The target is an archaeal ribosomal-protein-alanine N-acetyltransferase, or possibly one domain of it.

Target sequence: MHINRVCLPENYTDYFFVDLHRRFPETFIVAEEDGQVVGYIMCRIELGFSNFGFSGLTKKGHIVSIAVLPEHQRKGIGHALITKAMEGMKLYKAKQCFLEVRVTNMQAINLYKKLGFQVTKTIRNYYADGEDAYVMSVKL

Starting minibinder sequence: MPKQSSSEFTAGGGGVRLFDLPLSPDDDDLSEEDIQRMIQAVDLLEKALKKAPKSAKEQRRALKAAIKILKKAIKKARKKQ

Predicted starting complex, target first:
């Protein structure tokens, strides 16, 4: 057995994330068209303060990563992936869902607004090139 | 709670299907289609990791963990073939 996995915080954190995904499979989804994976969404469920103000601790779904191949965009696949992931989050009693997005990514922002997300925070200089991120959130 | 592994919707001229990724430790009956989905998902996740900002430590950790698990599952499934 590698002693590194027991003593290293990074290895311990990786095991924790793996366990979360195995417990909530409905929030890690791929989209397939004609036998090809064309997109995915990867989420987790975490406990934290509400993104909508000074509430107590609540369970939140976090869309960690979502992508649809460029040739398959604007076909409703992103919408379907997010909708299915939020259904999974509701099964596990999450009360809100959130994500981070580049403030200039208007296509993604407009998609999230159609799904009921709103900007709840701006994170300055979030991206390596200095661009800000919006935190966008929706109640479930 | 019932577990759902796939669903389908139609966009344009063809159907698009949604699948939960098979990360269960008891998935001994992975089909060749499941293996191919996992391989293609790894490619997309690796591209996402390259684009993920270094300040997004939690996102990067989750992507790395997912890639590692899927690669291990693919390798295990191919040994049984």
């Amino acid at each position: 057995m590698h002693i590194n996995r027991v003593c290293l915080p990074e290895n311990y954190t990786d095991y924790f994330f793996v366990d979360l995904h195995r417990r909530f499979p409905e929030t890690f989804i791929v989209a397939e068209e004609d036998g090809q994976v064309v997109g995915y969404i990867m989420c987790r469920i975490e406990l934290g303060f509400s993104n909508f103000g000074f509430s107590g601790l609540t369970k939140k779904g976090h869309i960690v990563s979502i992508a649809v191949l460029p040739e398959h965009q604007r076909k409703g696949i992103g919408h379907a992936l997010i909708t299915k992931a939020m259904e999974g989050m509701k099964l596990y009693k999450a009360k809100q869902c959130f994500l981070e997005v580049r403030v200039t990514n208007m296509q993604a922002i407009n998609l999230y607004k159609k799904l009921g997300f709103q900007v709840t925070k701006t994170i300055r200089n979030y991206y390596a090139d200095g661009e800000d991120a919006y935190v966008m959130s929706v109640k479930l | 709670m019932p577990k759902q592994s796939s669903s389908e919707f139609t966009a344009g001229g063809g159907g698009v299907r949604l699948f939960d990724l098979p990360l269960s430790p008891d998935d001994d009956d992975l089909s060749e289609e499941d293996i191919q989905r996992m391989i293609q998902a790894v490619d997309l996740l690796e591209k996402a990791l390259k684009k993920a900002p270094k300040s997004a430590k939690e996102q990067r950790r989750a992507l790395k963990a997912a890639i590692k698990i899927l690669k291990k599952a693919i390798k295990k499934a191919r040994k049984k073939q």

All structures and effects described here were predicted by a model, not measured, and real binding may differ.

## Round 1: Q59W

Q59W underperformed in silico against the starting design, which served as the reference, the best design so far. Q59, in the binder's second helix, had rested against the target's V64. With tryptophan there, the model could not place the binder reliably. The large, rigid indole may have needed more room than the slim glutamine, and the mutation was dropped.

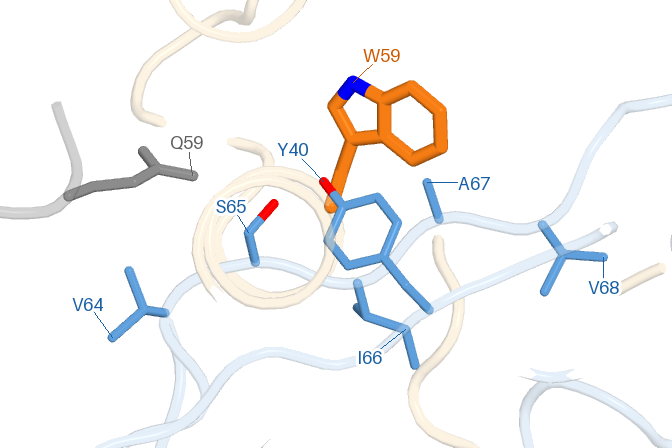
Q59W overlaid on the reference pose near target V64 and S65, with the old side chain in gray, the new one in orange and target residues in blue. Throughout, dashed lines are the polar contacts of just the one model drawn; the text follows the consensus of the predictions, so the two can differ.

## Round 2: F9M + V16M

Predicted affinity fell with F9M + V16M. In the reference, F9 on the binder's first strand touched target A80, while V16 on the second strand met target E33 and I77. Methionine kept both positions hydrophobic but replaced a flat ring and a strand-friendly branched side chain with flexible ones. The resulting pose was uncertain, and either change could have been responsible.

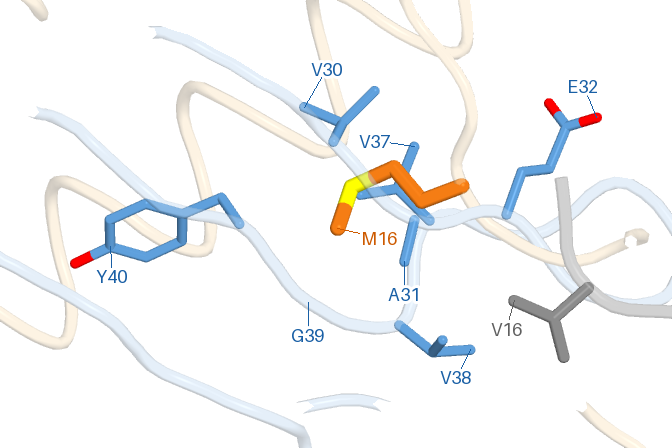
V16M overlaid on the reference pose, with target V30, A31, E32 and V37.

## Round 3: F19K + P53Y

The pair F19K + P53Y was computed to be unfavorable. The binder's F19 had made a backbone hydrogen bond with target V30 and laid its ring against V30 and E32. P53, in a binder loop, had leaned on target Y127. Lysine might seem a natural partner for E32, but it offers a poorer cover for valine. No dependable complex emerged, so the two effects could not be separated.

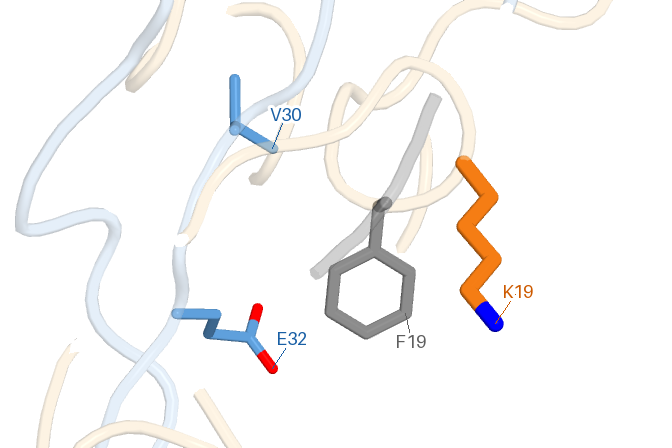
F19K overlaid on the reference pose beside target V30 and E32.

## Round 4: F19M

On its own, F19M was expected to hurt. Methionine is nonpolar and can make the same backbone hydrogen bond as phenylalanine, yet the binder's placement became doubtful. That suggests hydrophobicity alone was not enough here, and that the broad ring mattered for covering target V30 and E32.

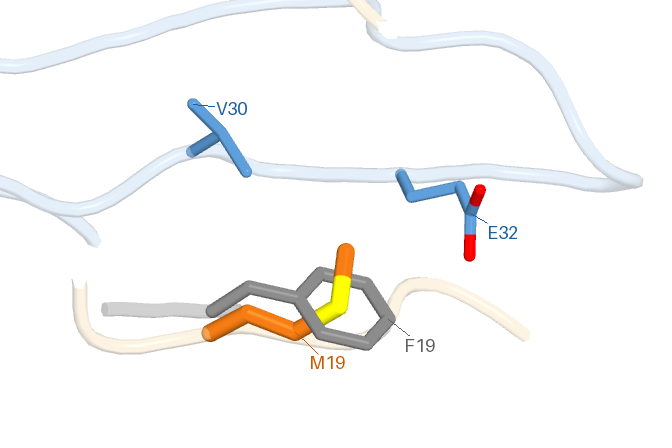
F19M next to target V30 and E32.

## Round 5: R37M + E58Q

R37M + E58Q was predicted to be deleterious. R37, in the binder's first helix, had formed a salt bridge with target E32 and touched target V37. E58, in the second helix, had a hydrogen bond to target R44 involving the backbone. Both mutations removed a charge near an oppositely charged target residue, a plausible cost, though the model gave no trustworthy pose to check this against.

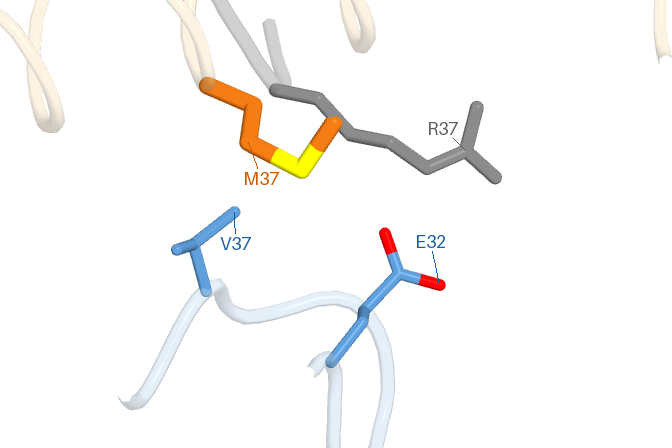
R37M overlaid on the reference pose, with target E32 and V37.

## Round 6: V16P

V16P lowered predicted affinity and left the docking unresolved. Besides touching target E33 and I77, the binder's V16 began a run of strand in which R17 and F19 paired with the target's backbone at E32 and V30. Proline lacks an amide hydrogen and restricts the backbone, so it may have distorted that pairing.

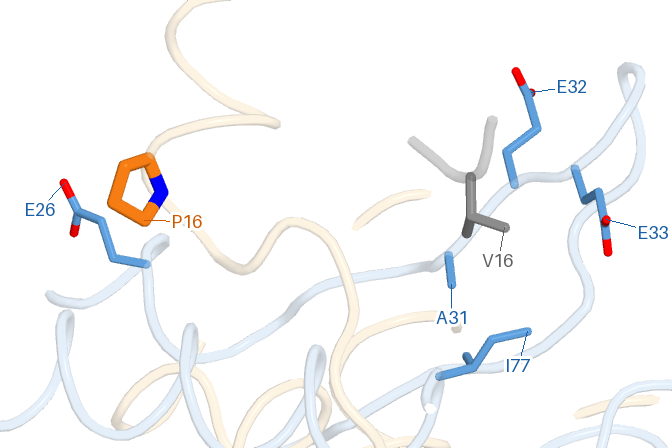
V16P overlaid on the reference pose among target A31, E32, E33 and I77.

## Round 7: V16M + Q40Y

Compared with the reference, V16M + Q40Y underperformed in silico. Q40, in the binder's first helix, had lain against target V37 and hydrogen-bonded to its backbone, a role that the longer, stiffer tyrosine might struggle to fill. But V16M had also appeared in the unfavorable pair of round 2, and with no reliable pose, the loss could not be assigned to either mutation.

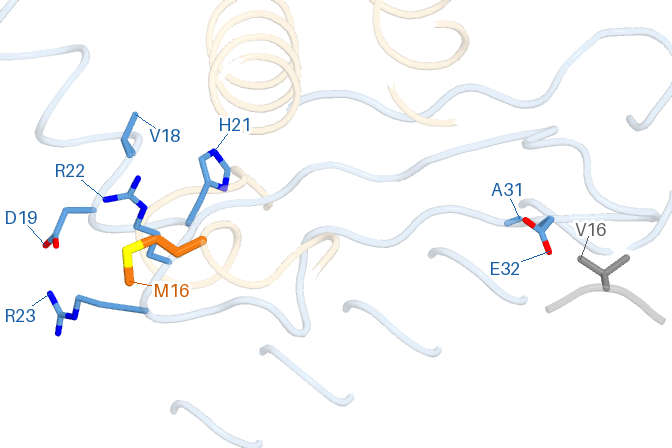
V16M overlaid on the reference pose, with target V18, R22, A31 and E32 among the residues drawn.

## Round 8: M1L + L18M

The model found M1L + L18M unfavorable. The binder's M1 had no persistent contact with the target, whereas L18 nestled among target I29, A31, A80 and K84, where a strand meets a helix. The variant's position on the target was unclear. Losing leucine's branched shape in that niche seems the likelier cause, although L18M was never tested alone.

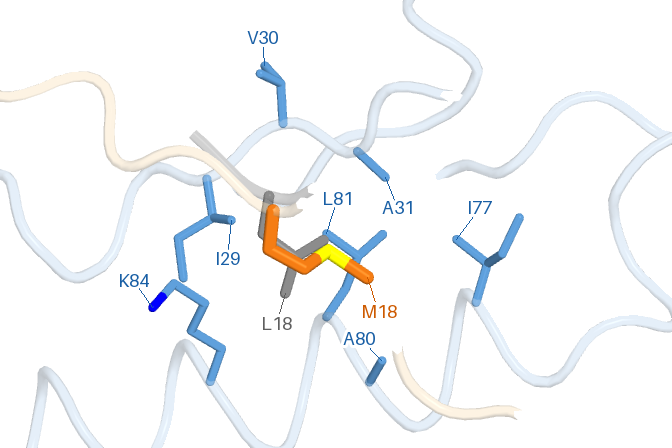
L18M surrounded by target I29, A31, A80 and K84.

## Round 9: Q36R

Predicted affinity rose sharply with Q36R. The original glutamine, in the binder's first helix, had made no lasting contact. Arginine reached target E32 to form a salt bridge, and it also lay against target G35 and hydrogen-bonded to its backbone.

This stretch of the target is acidic, with E32, E33 and D34 in a row. A long, positive side chain probably suited it because it could complement the charge and donate a hydrogen bond at once, without displacing an existing contact. The variant became the reference.

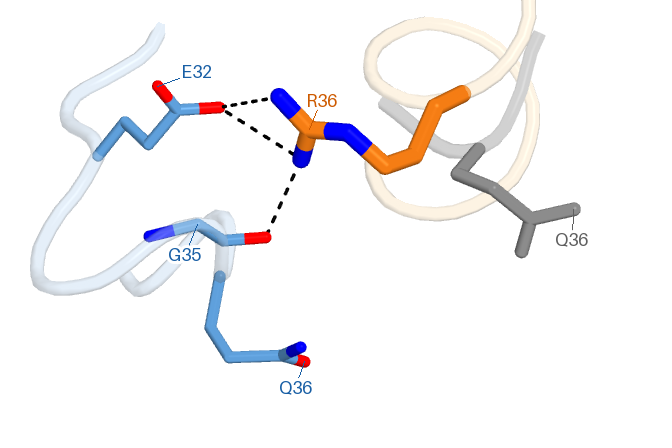
The binder's Q36R beside target E32, G35 and Q36.

## Round 10: D26T + Q59D

D26T + Q59D was predicted to be strongly deleterious relative to the new reference. The binder's D26 sat in a loop with no regular target partner, while Q59 touched target V64. Aspartate is short, charged and a weak helix former, which could make it a poor neighbor for valine. The complex was no longer modelled with confidence, and a contribution from D26T could not be excluded.

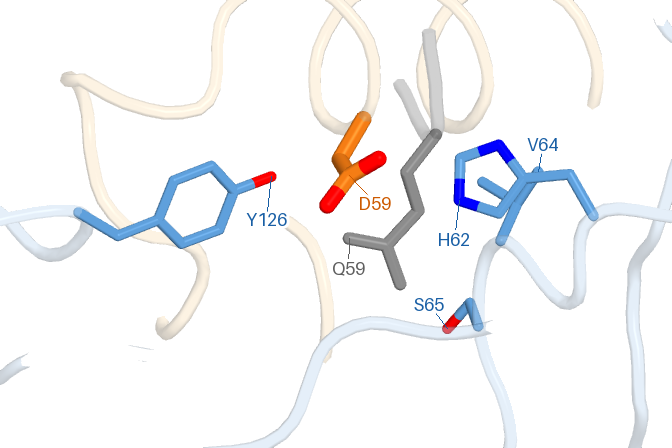
Q59D near target H62, V64, S65 and Y126.

## Round 11: D26E + L45W

D26E + L45W was expected to hurt binding. Binder position 26 stayed out of steady contact with either acidic residue. In the first helix, L45 had touched target F28 and Y40, and tryptophan kept both while also reaching M42. The contacts did not explain the loss, and the wider reach did not translate into a better design.

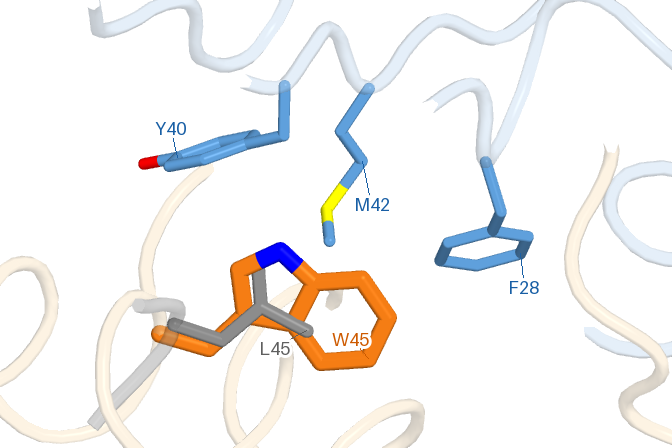
L45W against target F28, Y40 and M42.

## Round 12: F19K + L63F

With F19K + L63F, predicted affinity dropped steeply. F19K again took away the ring lying over target V30 and E32, while L63F put a bulkier group where the binder's second helix met target M42. No credible pose remained. The result agreed with the earlier losses at position 19, but crowding near M42 may also have played a part.

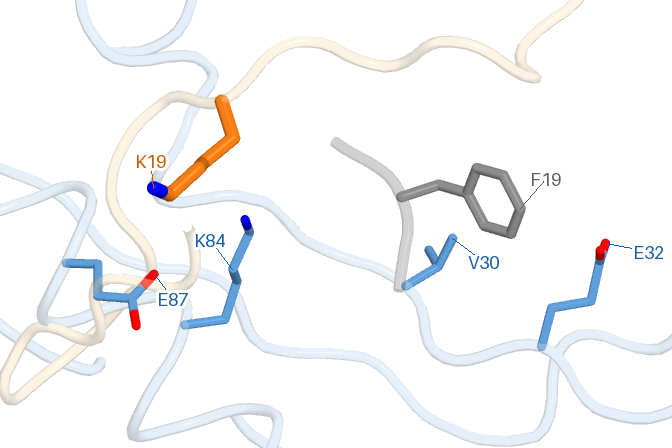
F19K overlaid on the reference pose, with target V30, E32, K84 and E87.

## Round 13: P53D

P53D outperformed the reference in silico. Proline in this binder loop had simply rested on target Y127. Aspartate kept that contact, touched A128 and hydrogen-bonded to its backbone, and formed a salt bridge with target R102. These polar gains apparently outweighed the nearby like charge of target D129.

Elsewhere, the binder's F9 picked up target K84, and its S55 lost a hydrogen bond to the backbone of target Y126. P53D was carried forward with Q36R.

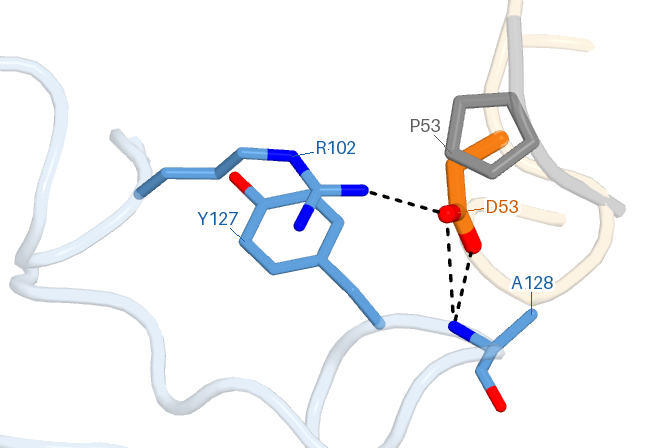
P53D with target R102, Y127 and A128.

## Round 14: G15S + L70F

G15S + L70F was computed to be favorable. Position 15, on the binder's second strand, only grazed target E32, E33 and D34 before and after. Position 70, in the second helix, met target F28 as either leucine or phenylalanine. Serine may have steadied the strand, or the new ring may have fitted F28 better, but neither change was tested alone.

The pose also shifted. The binder's F9 left target K84 for G76 and I77, and its A11 reached K75. Binder D20 moved away from the like charge of target E26, while R36 no longer lay against G35. The benefit may have come from this resettling, and both mutations joined the reference.

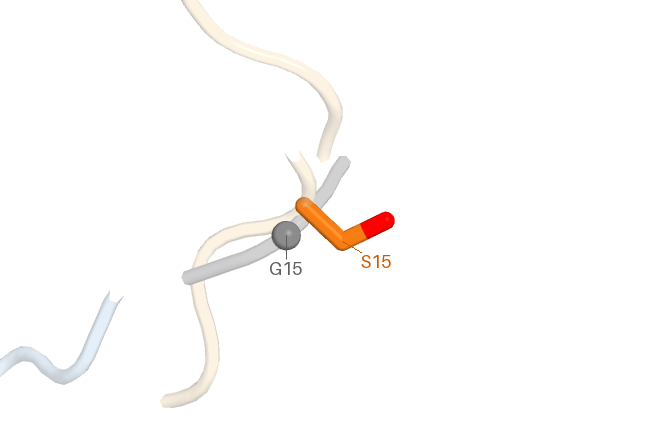
G15S, with no target residue close enough to be drawn.

## Round 15: S55N

S55N was predicted to be neutral. Both side chains in this binder loop touched target Y127 and A128, but serine hydrogen-bonded to the backbone of A128 and asparagine to that of Y126. The exchange looked like an even trade between small polar residues, and the reference kept its serine.

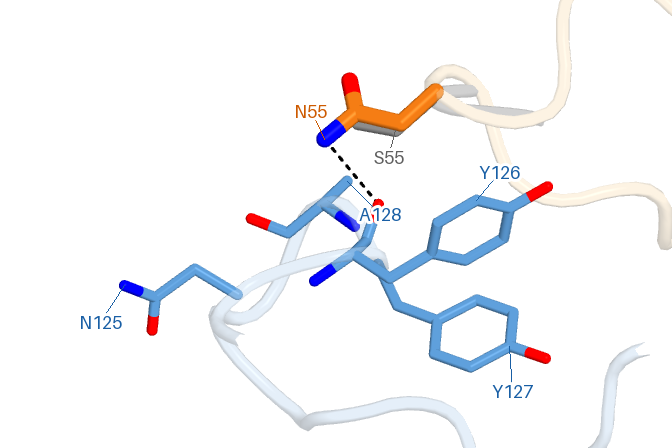
S55N alongside target N125, Y126, Y127 and A128.

## Round 16: R17I

Predicted affinity declined with R17I. The backbone hydrogen bond from binder position 17 to target E32 survived, although the binder's R37 lost its contact with target V30. Removing a positive charge near the acidic stretch may have mattered, but R17 had shown no salt bridge, so the cause remained uncertain. Arginine was retained.

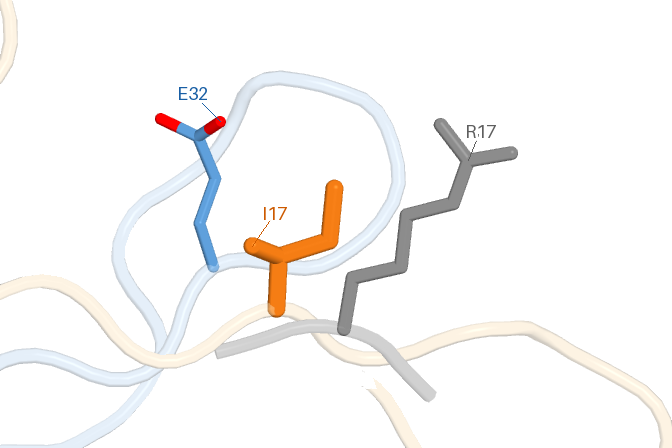
R17I beside target E32.

## What the predictions favor

The best design came from round 14 and carried G15S + Q36R + P53D + L70F. It far outperformed the starting design in silico, with a confidently modelled interface.

Final sequence: MPKQSSSEFTAGGGSVRLFDLPLSPDDDDLSEEDIRRMIQAVDLLEKALKKADKSAKEQRRALKAAIKIFKKAIKKARKKQ

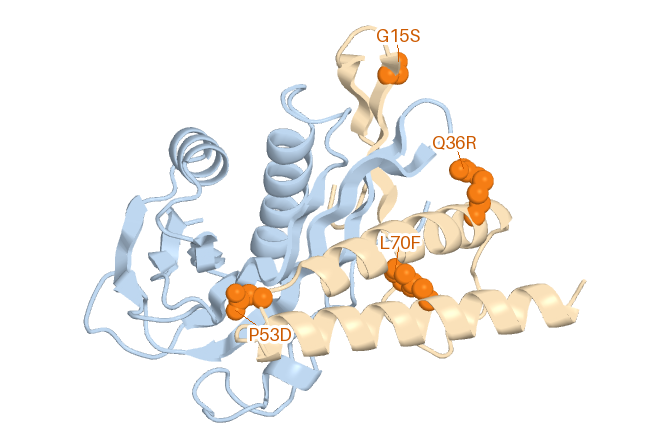
The final complex, with the target in pale blue, the binder in pale orange and side chains that differ from the start as orange spheres.

The predictions favor a binder that pairs its backbone with the target's strand, here through R17, F19 and L21 opposite target E32, V30 and F28. That pairing is best accompanied by an aromatic ring at binder position 19 and arginine at 17, with the branched V16 and L18 facing target I77 and A80. The binder's helices supply further nonpolar cover, with L44, L45, L63 and F70 spread over target F28, Y40 and M42.

Around these contacts, the model prefers complementary charges: arginines at binder positions 36 and 37 for target E32, and aspartate at 53 for target R102. Glutamine suits position 59 beside target V64, and either serine or asparagine serves at 55.

The changes to avoid most clearly are proline at binder position 16, methionine at 19, isoleucine at 17 and tryptophan at 59. Lysine at 19, aspartate at 59, methionine at 9, 16, 18 or 37, glutamine at 58, and larger aromatics at 40, 45, 53 or 63 also warrant caution, though each was tested only in a pair.